Reading a minibinder interface on an AraC family regulator

A tyrosine on one of the target's strands lies amid a patch of nonpolar side chains, with the start of a helix to one side and charged residues around the rim. The target is an AraC family transcriptional regulator from Bacteroidaceae, possibly a single domain of it, and the binder is a 66-residue miniprotein. Every structure here is computed, and every binding outcome is inferred from those models without any measurement.

Target sequence: MIETLPSGIRLKNLIQSQHTEILSREKNNDKFLHLYDIGAYWVAFERSACRLNGLFSKSELTLFRVPDCVEYVVMASVPADEAEVCLSEFIILHDGIYRKVRSEHSLPTGDYRHWHEMAVRSVLL

Starting binder: GEYNVPFEGQSFRLVMDKEDIDNEDYTELFLVRVVKFQLRDQGVFISDYDEVKAIYERLVELIRSQ

Here is the predicted structure of the unmutated complex.
Amino acid sequence: MIETLPSGIRLKNLIQSQHTEILSREKNNDKFLHLYDIGAYWVAFERSACRLNGLFSKSELTLFRVPDCVEYVVMASVPADEAEVCLSEFIILHDGIYRKVRSEHSLPTGDYRHWHEMAVRSVLL
Amino acid sequence: GEYNVPFEGQSFRLVMDKEDIDNEDYTELFLVRVVKFQLRDQGVFISDYDEVKAIYERLVELIRSQ
């Protein structure tokens, strides 16, 4: 395995191989920030993207679709070194590229759905 | 494939597959972000979306010229 793959290719591979599990973790995700270390960046999806964007307002958003899903997936990204600074106060569980942080704040579904709609509109403009 | 992409007197080594630029599930914004990530791998920080998009467009031209 080549450990020096470009971060963009690592991202594509992550989405292709794990999108079902990633999105399953986000369904009804009221407790956690799920992050993925793709090299130069850490990324988060959906509810976790919302939480990351709330913690680091300079996080960057983008959109993509996966098979079997008509809605856009919102992804937030933060440079890896900045993510470590931003989350320095948190206990971070590591498992390979996966990082798990327990959220201290609830994210009600209505608030999340509103954020998702605004994020999609702002990125597509 | 892998390409040397010229932009404003510099050259960037970028990877992107032809099938990705034609994939309707990948938005242009997503693909431009993939380019930005690869620039960051090389220590290049470009915050202006339109500059990264211009580099992406040069990459697409190279891909389609084959």
């Amino acid at each position: 395995m080549i450990e020096t793959l470009p971060s963009g290719i690592r991202l594509k591979n992550l989405i292709q191989s794990q999108h079902t599990e990633i999105l399953s973790r986000e369904k009804n995700n009221d407790k956690f920030l799920h992050l993925y270390d793709i090299g130069a960046y850490w990324v988060a999806f959906e509810r976790s993207a919302c939480r990351l964007n709330g913690l680091f307002s300079k996080s960057e958003l983008t959109l993509f679709r996966v098979p079997d899903c008509v809605e856009y997936v919102v992804m937030a990204s933060v440079p890896a070194d900045e993510a470590e600074v931003c989350l320095s106060e948190f206990i971070i569980l590591h498992d390979g590229i996966y990082r798990k942080v327990r959220s201290e704040h609830s994210l009600p579904t209505g608030d999340y759905r509103h954020w998702h709609e605004m994020a999609v509109r702002s990125v597509l403009l | 494939g892998e390409y040397n992409v010229p932009f404003e007197g510099q050259s960037f080594r970028l990877v992107m597959d032809k099938e990705d630029i034609d994939n309707e599930d990948y938005t242009e914004l997503f693909l431009v972000r993939v380019v930005k990530f690869q620039l960051r791998d090389q220590g290049v920080f470009i915050s202006d979306y339109d500059e990264v998009k211009a580099i992406y467009e040069r990459l697409v031209e190279l891909i389609r010229s084959q």

All swaps are in the binder. Each trial is compared with the working design, the best version so far, whose sequence stands unless a trial replaces it.

Is affinity gained or lost with glutamate 24 to aspartate, aspartate 25 to valine, lysine 36 to tyrosine and arginine 40 to tryptophan? The prediction is a large loss. The original loop residues hold target Arg65, while Lys36 and Arg40, on the binder's second helix, pair with target Glu60 and Asp81. The variant cannot be placed reliably, perhaps because it gives up these charge pairs together.

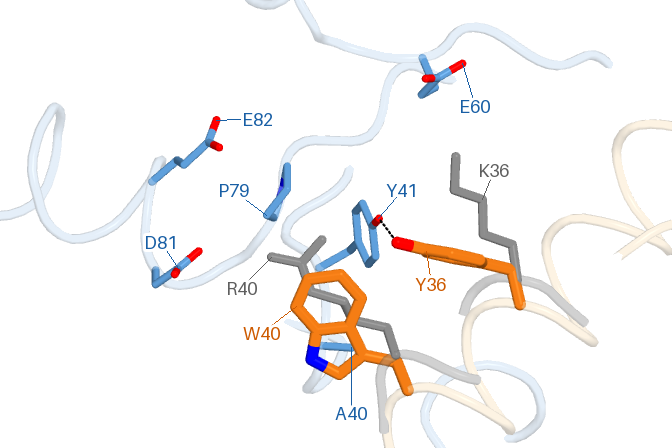
Arginine 40 to tryptophan and lysine 36 to tyrosine near target Tyr41, Glu60 and Asp81, with old side chains gray, new ones orange and target residues blue. In every panel, a dashed line is a polar contact in that particular model; the text follows the consensus of the predictions, so the two can differ.

Is there any binding penalty from arginine 40 to tyrosine alone? Yes, a penalty is predicted. Arginine lies against target Ala40, Tyr41 and Pro79 and forms a salt bridge with Asp81. Tyrosine keeps the first two contacts but loses Pro79 and offers Asp81 only a neutral hydrogen bond, which suggests that charge and reach matter here.

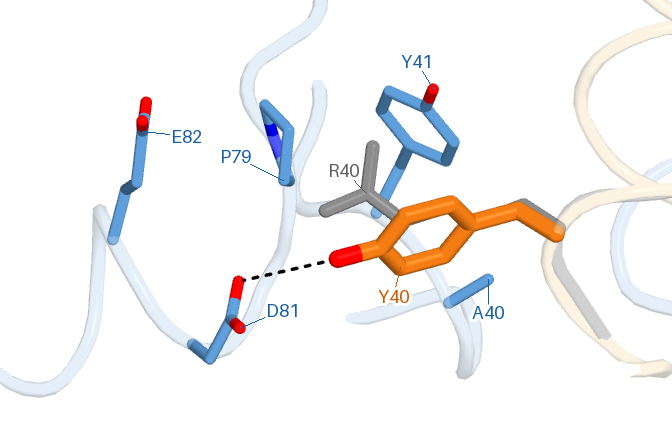
Arginine 40 to tyrosine beside target Ala40, Tyr41, Pro79 and Asp81.

How does leucine 29 to proline compare with the working design? It outperforms it in the prediction and takes its place. Leucine rests on target Thr62 and Val123; proline keeps Val123 and hydrogen-bonds to Thr62 through its backbone. Binder Tyr26 also gains a hydrogen bond to target Gln16. Proline often suits a helix's first turn, and may steady this one.

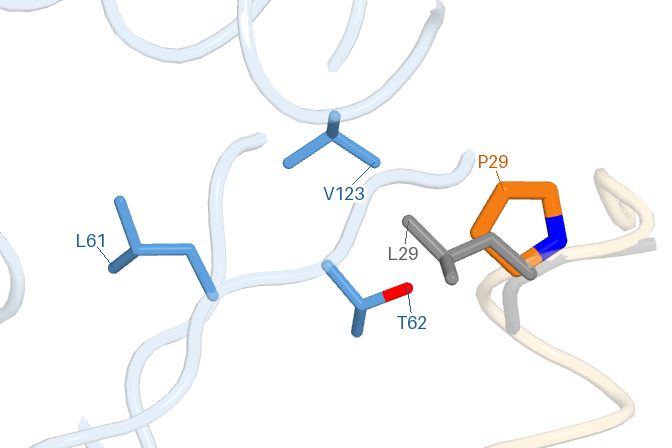
Leucine 29 to proline near target Leu61, Thr62 and Val123.

Are aspartate 25 to valine, proline 29 to tyrosine, valine 34 to methionine and phenylalanine 37 to isoleucine expected to increase affinity? No, a large decrease is expected. Tyr29 adds contact with target Leu124, but Val25 loses the salt bridge to target Arg65 and Met34 only grazes Gly8, where valine sat snugly. Ile37 no longer reaches target Leu11, Val43, Met75 or Ser77. No single swap can be blamed.

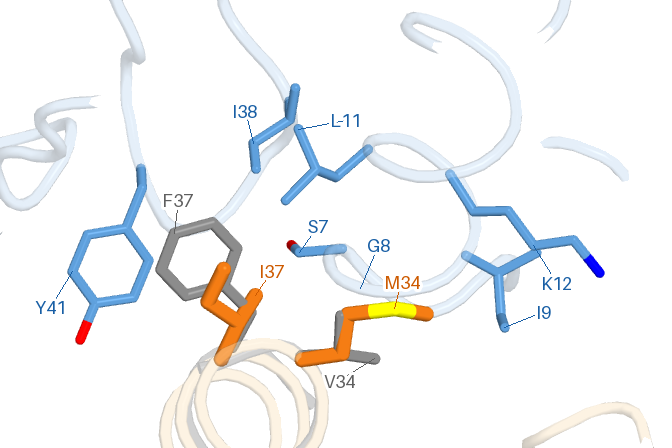
Phenylalanine 37 to isoleucine and valine 34 to methionine near target Gly8, Leu11, Ile38 and Tyr41.

Does phenylalanine 30 to tyrosine gain or lose affinity? It is predicted to lose. Both rings, early in the second helix, sit against target Leu11, Ile15 and Phe64, so the direct contacts explain little. The hydroxyl may be unwelcome in these oily surroundings, and binder Tyr26 loses its hold on target Lys12 and Gln16.

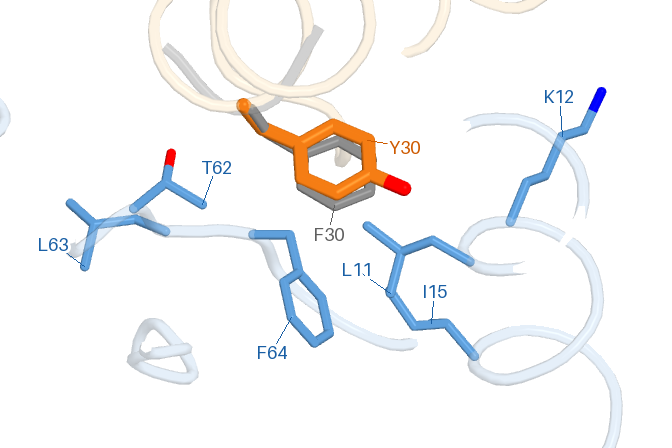
Phenylalanine 30 to tyrosine among target Leu11, Ile15 and Phe64.

Is there a binding penalty from aspartate 20 to leucine, aspartate 25 to isoleucine and arginine 40 to glutamate? Yes, the predicted penalty is large. Leu20, in the first helix, and Ile25 still touch target Lys12 and Arg65, respectively, but form no salt bridges. Glu40 hydrogen-bonds to target Tyr41 and loses Pro79 and Asp81. The missing charge pairs are a plausible cause.

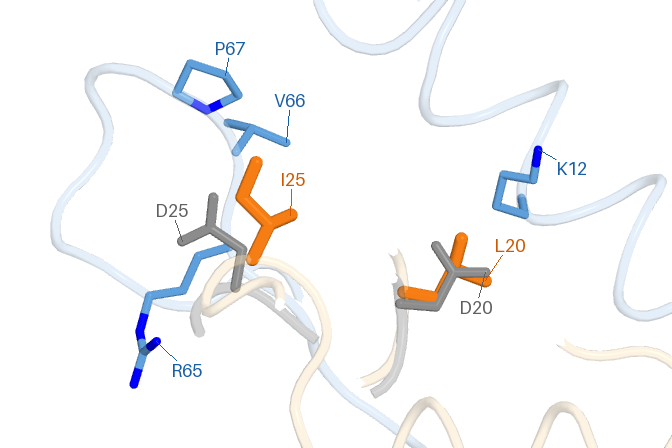
Aspartate 25 to isoleucine and aspartate 20 to leucine near target Lys12, Arg65 and Pro67.

How do phenylalanine 30 to glutamine, lysine 36 to arginine and phenylalanine 37 to leucine compare with the working design? The variant falls far short in the prediction. No dependable complex emerges, so its contacts are unknown. Arginine preserves the charge that faced target Glu60, but both rings that covered target Leu11 are gone, which may leave too little nonpolar contact.

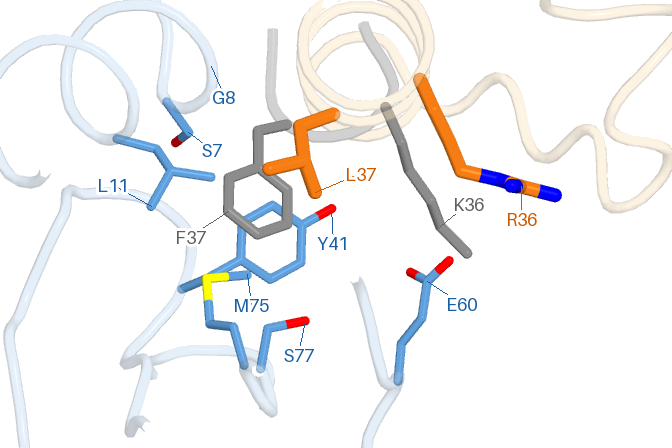
Phenylalanine 37 to leucine and lysine 36 to arginine near target Leu11, Tyr41, Glu60 and Met75.

Should affinity rise with glutamate 24 to arginine, threonine 27 to isoleucine, phenylalanine 30 to leucine and aspartate 41 to leucine? No, a steep fall is expected, and the binder's placement is uncertain. In the working design, Thr27 hydrogen-bonds to the backbone of target Leu63, and Asp41 to target Ser7. Their nonpolar replacements cannot make these side-chain bonds, and Phe30's ring goes too, so several causes are possible.

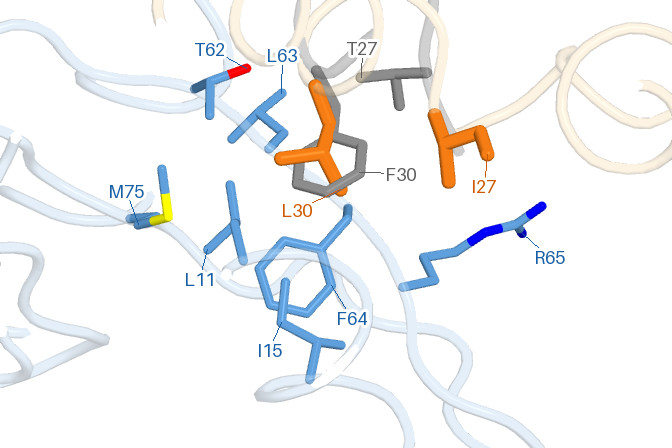
Phenylalanine 30 to leucine and threonine 27 to isoleucine, laid onto the earlier design's pose, near target Leu11, Ile15, Leu63 and Phe64.

Is affinity gained or lost with arginine 33 to histidine, glutamine 38 to aspartate and glutamine 66 to asparagine? A gain is predicted, and this becomes the working design. His33, in the second helix, keeps target Thr62 but gives up the salt bridge to Glu60. Where Gln38 leaned on target Pro6, aspartate hydrogen-bonds to the backbone of Ser7 and Gly8. These begin a helix, whose free amide groups suit a negative side chain. That may help, though no swap is tested alone. Position 66 has no lasting target contact either way.

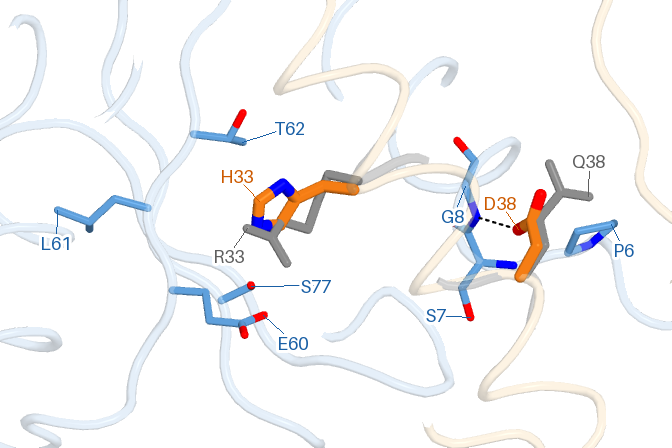
Arginine 33 to histidine and glutamine 38 to aspartate near target Ser7, Gly8, Glu60 and Thr62.

Is there any binding penalty from valine 15 to proline, aspartate 25 to asparagine, phenylalanine 37 to isoleucine and serine 65 to alanine? None; the prediction is a bonus, and all are carried forward. Pro15, on a binder strand, keeps target Ile9 and adds Pro6. Asn25 retains the backbone bond to target Arg65 without the salt bridge. Ile37 touches target Ser7, Ile38 and Tyr41 but leaves Leu11, Met75 and Ser77, and binder His33 now bonds to Ser77. Position 65 stays off the interface. Isoleucine 37 also appeared in a losing set, so its value may depend on its company.

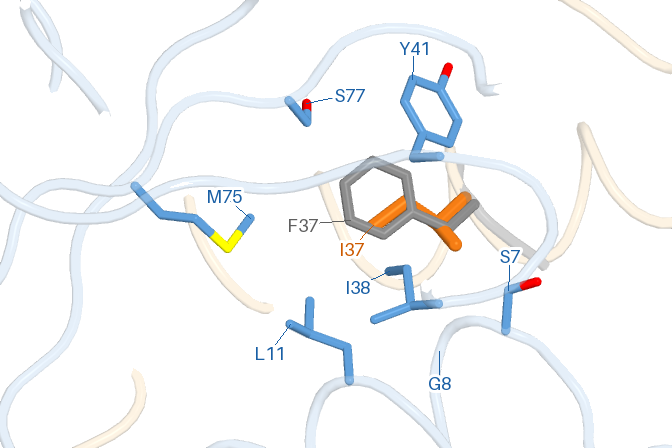
Phenylalanine 37 to isoleucine near target Ser7, Leu11, Ile38, Tyr41 and Met75.

How does isoleucine 37 to glutamine compare with the working design? Its predicted affinity falls short. Glutamine still meets target Ser7 and Tyr41 but loses Ile38, and binder Pro15 slips off target Pro6 and Ile9. A polar amide probably suits this patch less well than a hydrocarbon.

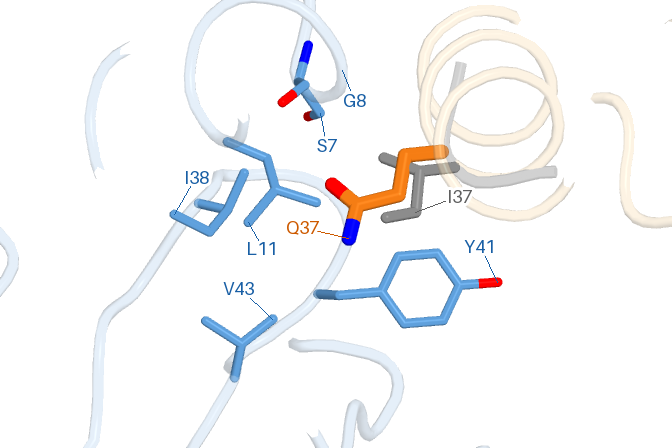
Isoleucine 37 to glutamine near target Ser7, Ile38 and Tyr41.

Are tyrosine 26 to tryptophan, phenylalanine 30 to tryptophan and lysine 36 to glutamate expected to increase affinity? No, little change is expected, so the working design stays. Trp26, in the loop, trades a hydrogen bond to target Gln16 for broader contact that includes Ile15 and Phe64. Trp30 spreads onto target Thr62 and Leu63. Glu36, however, puts a negative charge beside target Glu60. Extra packing and repulsion may cancel.

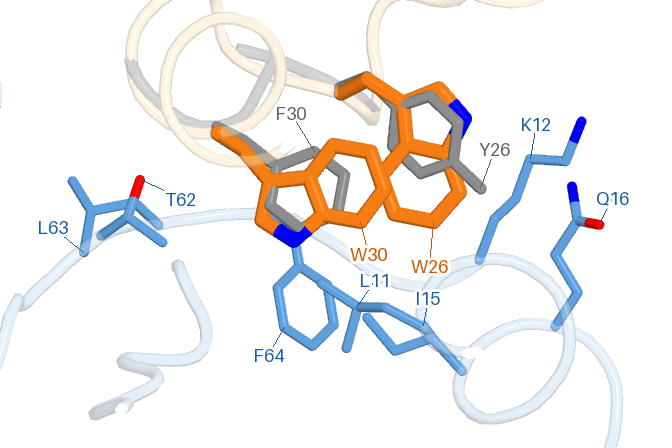
Phenylalanine 30 and tyrosine 26 to tryptophan near target Lys12, Ile15, Gln16 and Phe64.

Is affinity gained or lost with proline 15 to lysine, glutamate 24 to valine, tyrosine 26 to histidine and lysine 36 to arginine? A large loss is predicted. Arg36 preserves the pairing with target Glu60, so the trouble probably lies elsewhere. Lys15 only brushes target Ile9, Val24 loses the bond to Arg65, and His26 leaves Gln16 and scarcely reaches Lys12. Binder Arg40 also parts from target Asp81.

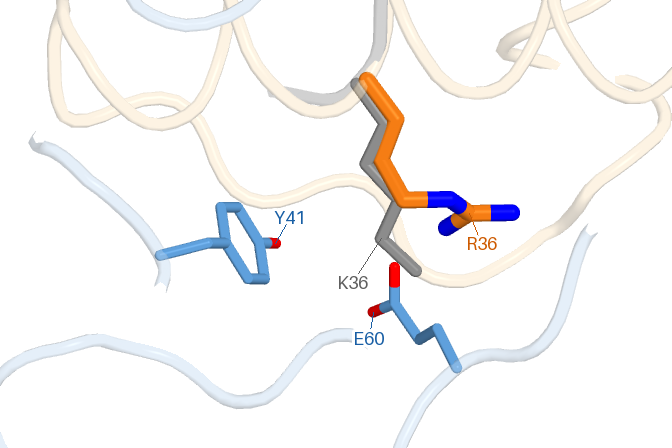
Lysine 36 to arginine near target Tyr41 and Glu60.

Is there a binding penalty from proline 29 to arginine, arginine 40 to alanine, aspartate 41 to serine and phenylalanine 45 to leucine? Yes, a heavy one is predicted. Arg29 keeps target Val123 but loses the bond to Thr62. Ala40 retains only target Tyr41, and Ser41 drops the hydrogen bonds to Ser7, likely loosening this end of the binder's helix. Leu45, in a loop, loses an already faint touch on target Tyr41.

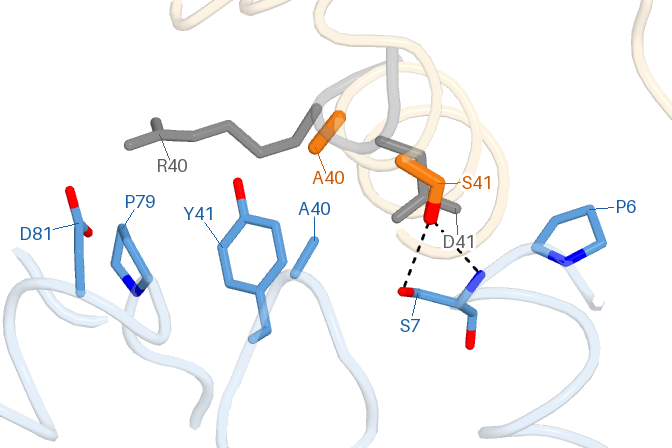
Arginine 40 to alanine and aspartate 41 to serine near target Ser7, Tyr41, Pro79 and Asp81.

How do proline 15 to leucine, proline 29 to glutamate, arginine 40 to glutamine and aspartate 41 to serine compare with the working design? Predicted affinity falls far short. Leu15 keeps proline's contacts, but Glu29 and neighboring Phe30 lose their backbone bonds to target Thr62. Gln40 bonds to target Tyr41 while losing Asp81, and Ser41 again lets go of Ser7. Both ends of the helix appear less well anchored.

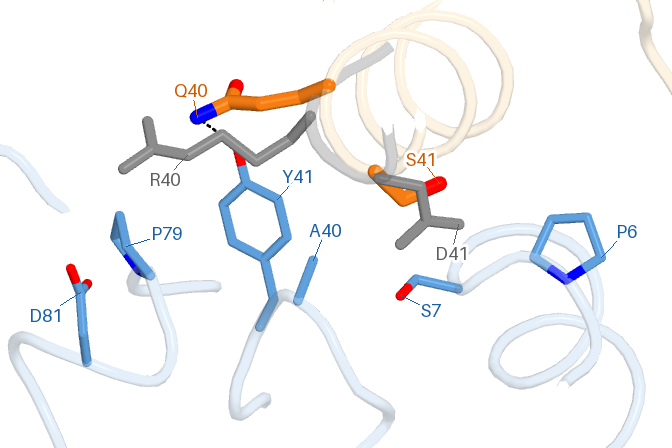
Arginine 40 to glutamine and aspartate 41 to serine near target Ser7, Tyr41, Pro79 and Asp81.

Should affinity rise with asparagine 25 to lysine, tyrosine 26 to histidine, phenylalanine 30 to isoleucine and lysine 36 to tyrosine? No, a large decrease is expected, and the models settle on no trustworthy arrangement. Possible causes include a positive charge where Asn25 met target Arg65, less bulk against Lys12 and Ile15, and the lost salt bridge to Glu60.

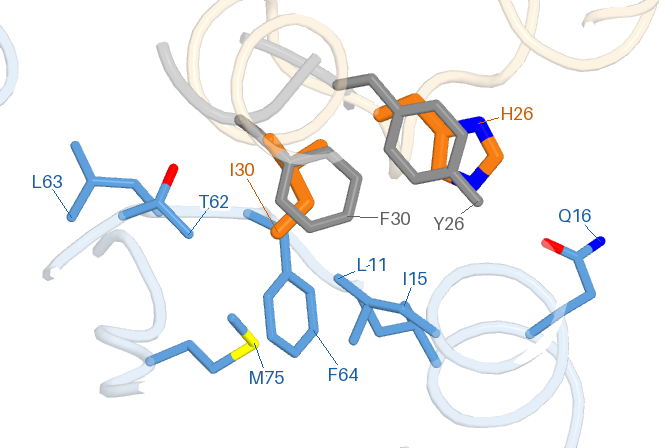
Phenylalanine 30 to isoleucine and tyrosine 26 to histidine near target Leu11, Ile15, Gln16 and Phe64.

The best design overall carries Pro15, Asn25, Pro29, His33, Ile37, Asp38, Ala65 and Asn66. It is predicted to bind far better than the starting binder, and its interface is modelled with confidence.

Final binder: GEYNVPFEGQSFRLPMDKEDIDNENYTEPFLVHVVKIDLRDQGVFISDYDEVKAIYERLVELIRAN

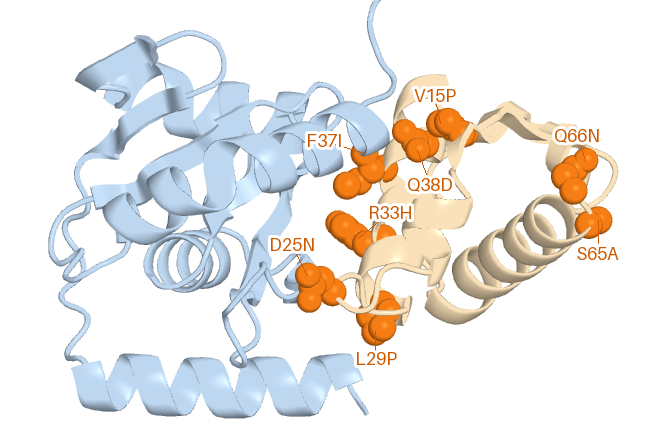
The final complex, with the target pale blue, the binder pale orange and side chains that differ from the start as orange spheres.

The predictions favor a nonpolar center on the binder's second helix: phenylalanine at 30 against target Leu11, Ile15 and Phe64, and a hydrocarbon side chain at 37 against target Ile38 and Tyr41. Tryptophan at 30 is tolerated in one combination. They also favor proline at 29, near target Thr62, and arginine at 40, reaching target Asp81. Single swaps support these choices and argue against tyrosine at 30 or 40 and glutamine at 37.

The rest is less certain, coming from grouped swaps and modelled contacts. The favored design places aspartates 38 and 41 at the start of the target helix, Asp20 by target Lys12, and His33 and Lys36 by target Glu60. Its loop from 24 to 27 hydrogen-bonds to target Arg65, Gln16 and Leu63, with a large aromatic ring at 26. Individual salt bridges can be given up, as at 25 and 33, but the predictions disfavor stripping several polar anchors at once or combining other changes with the loss of the ring at 30.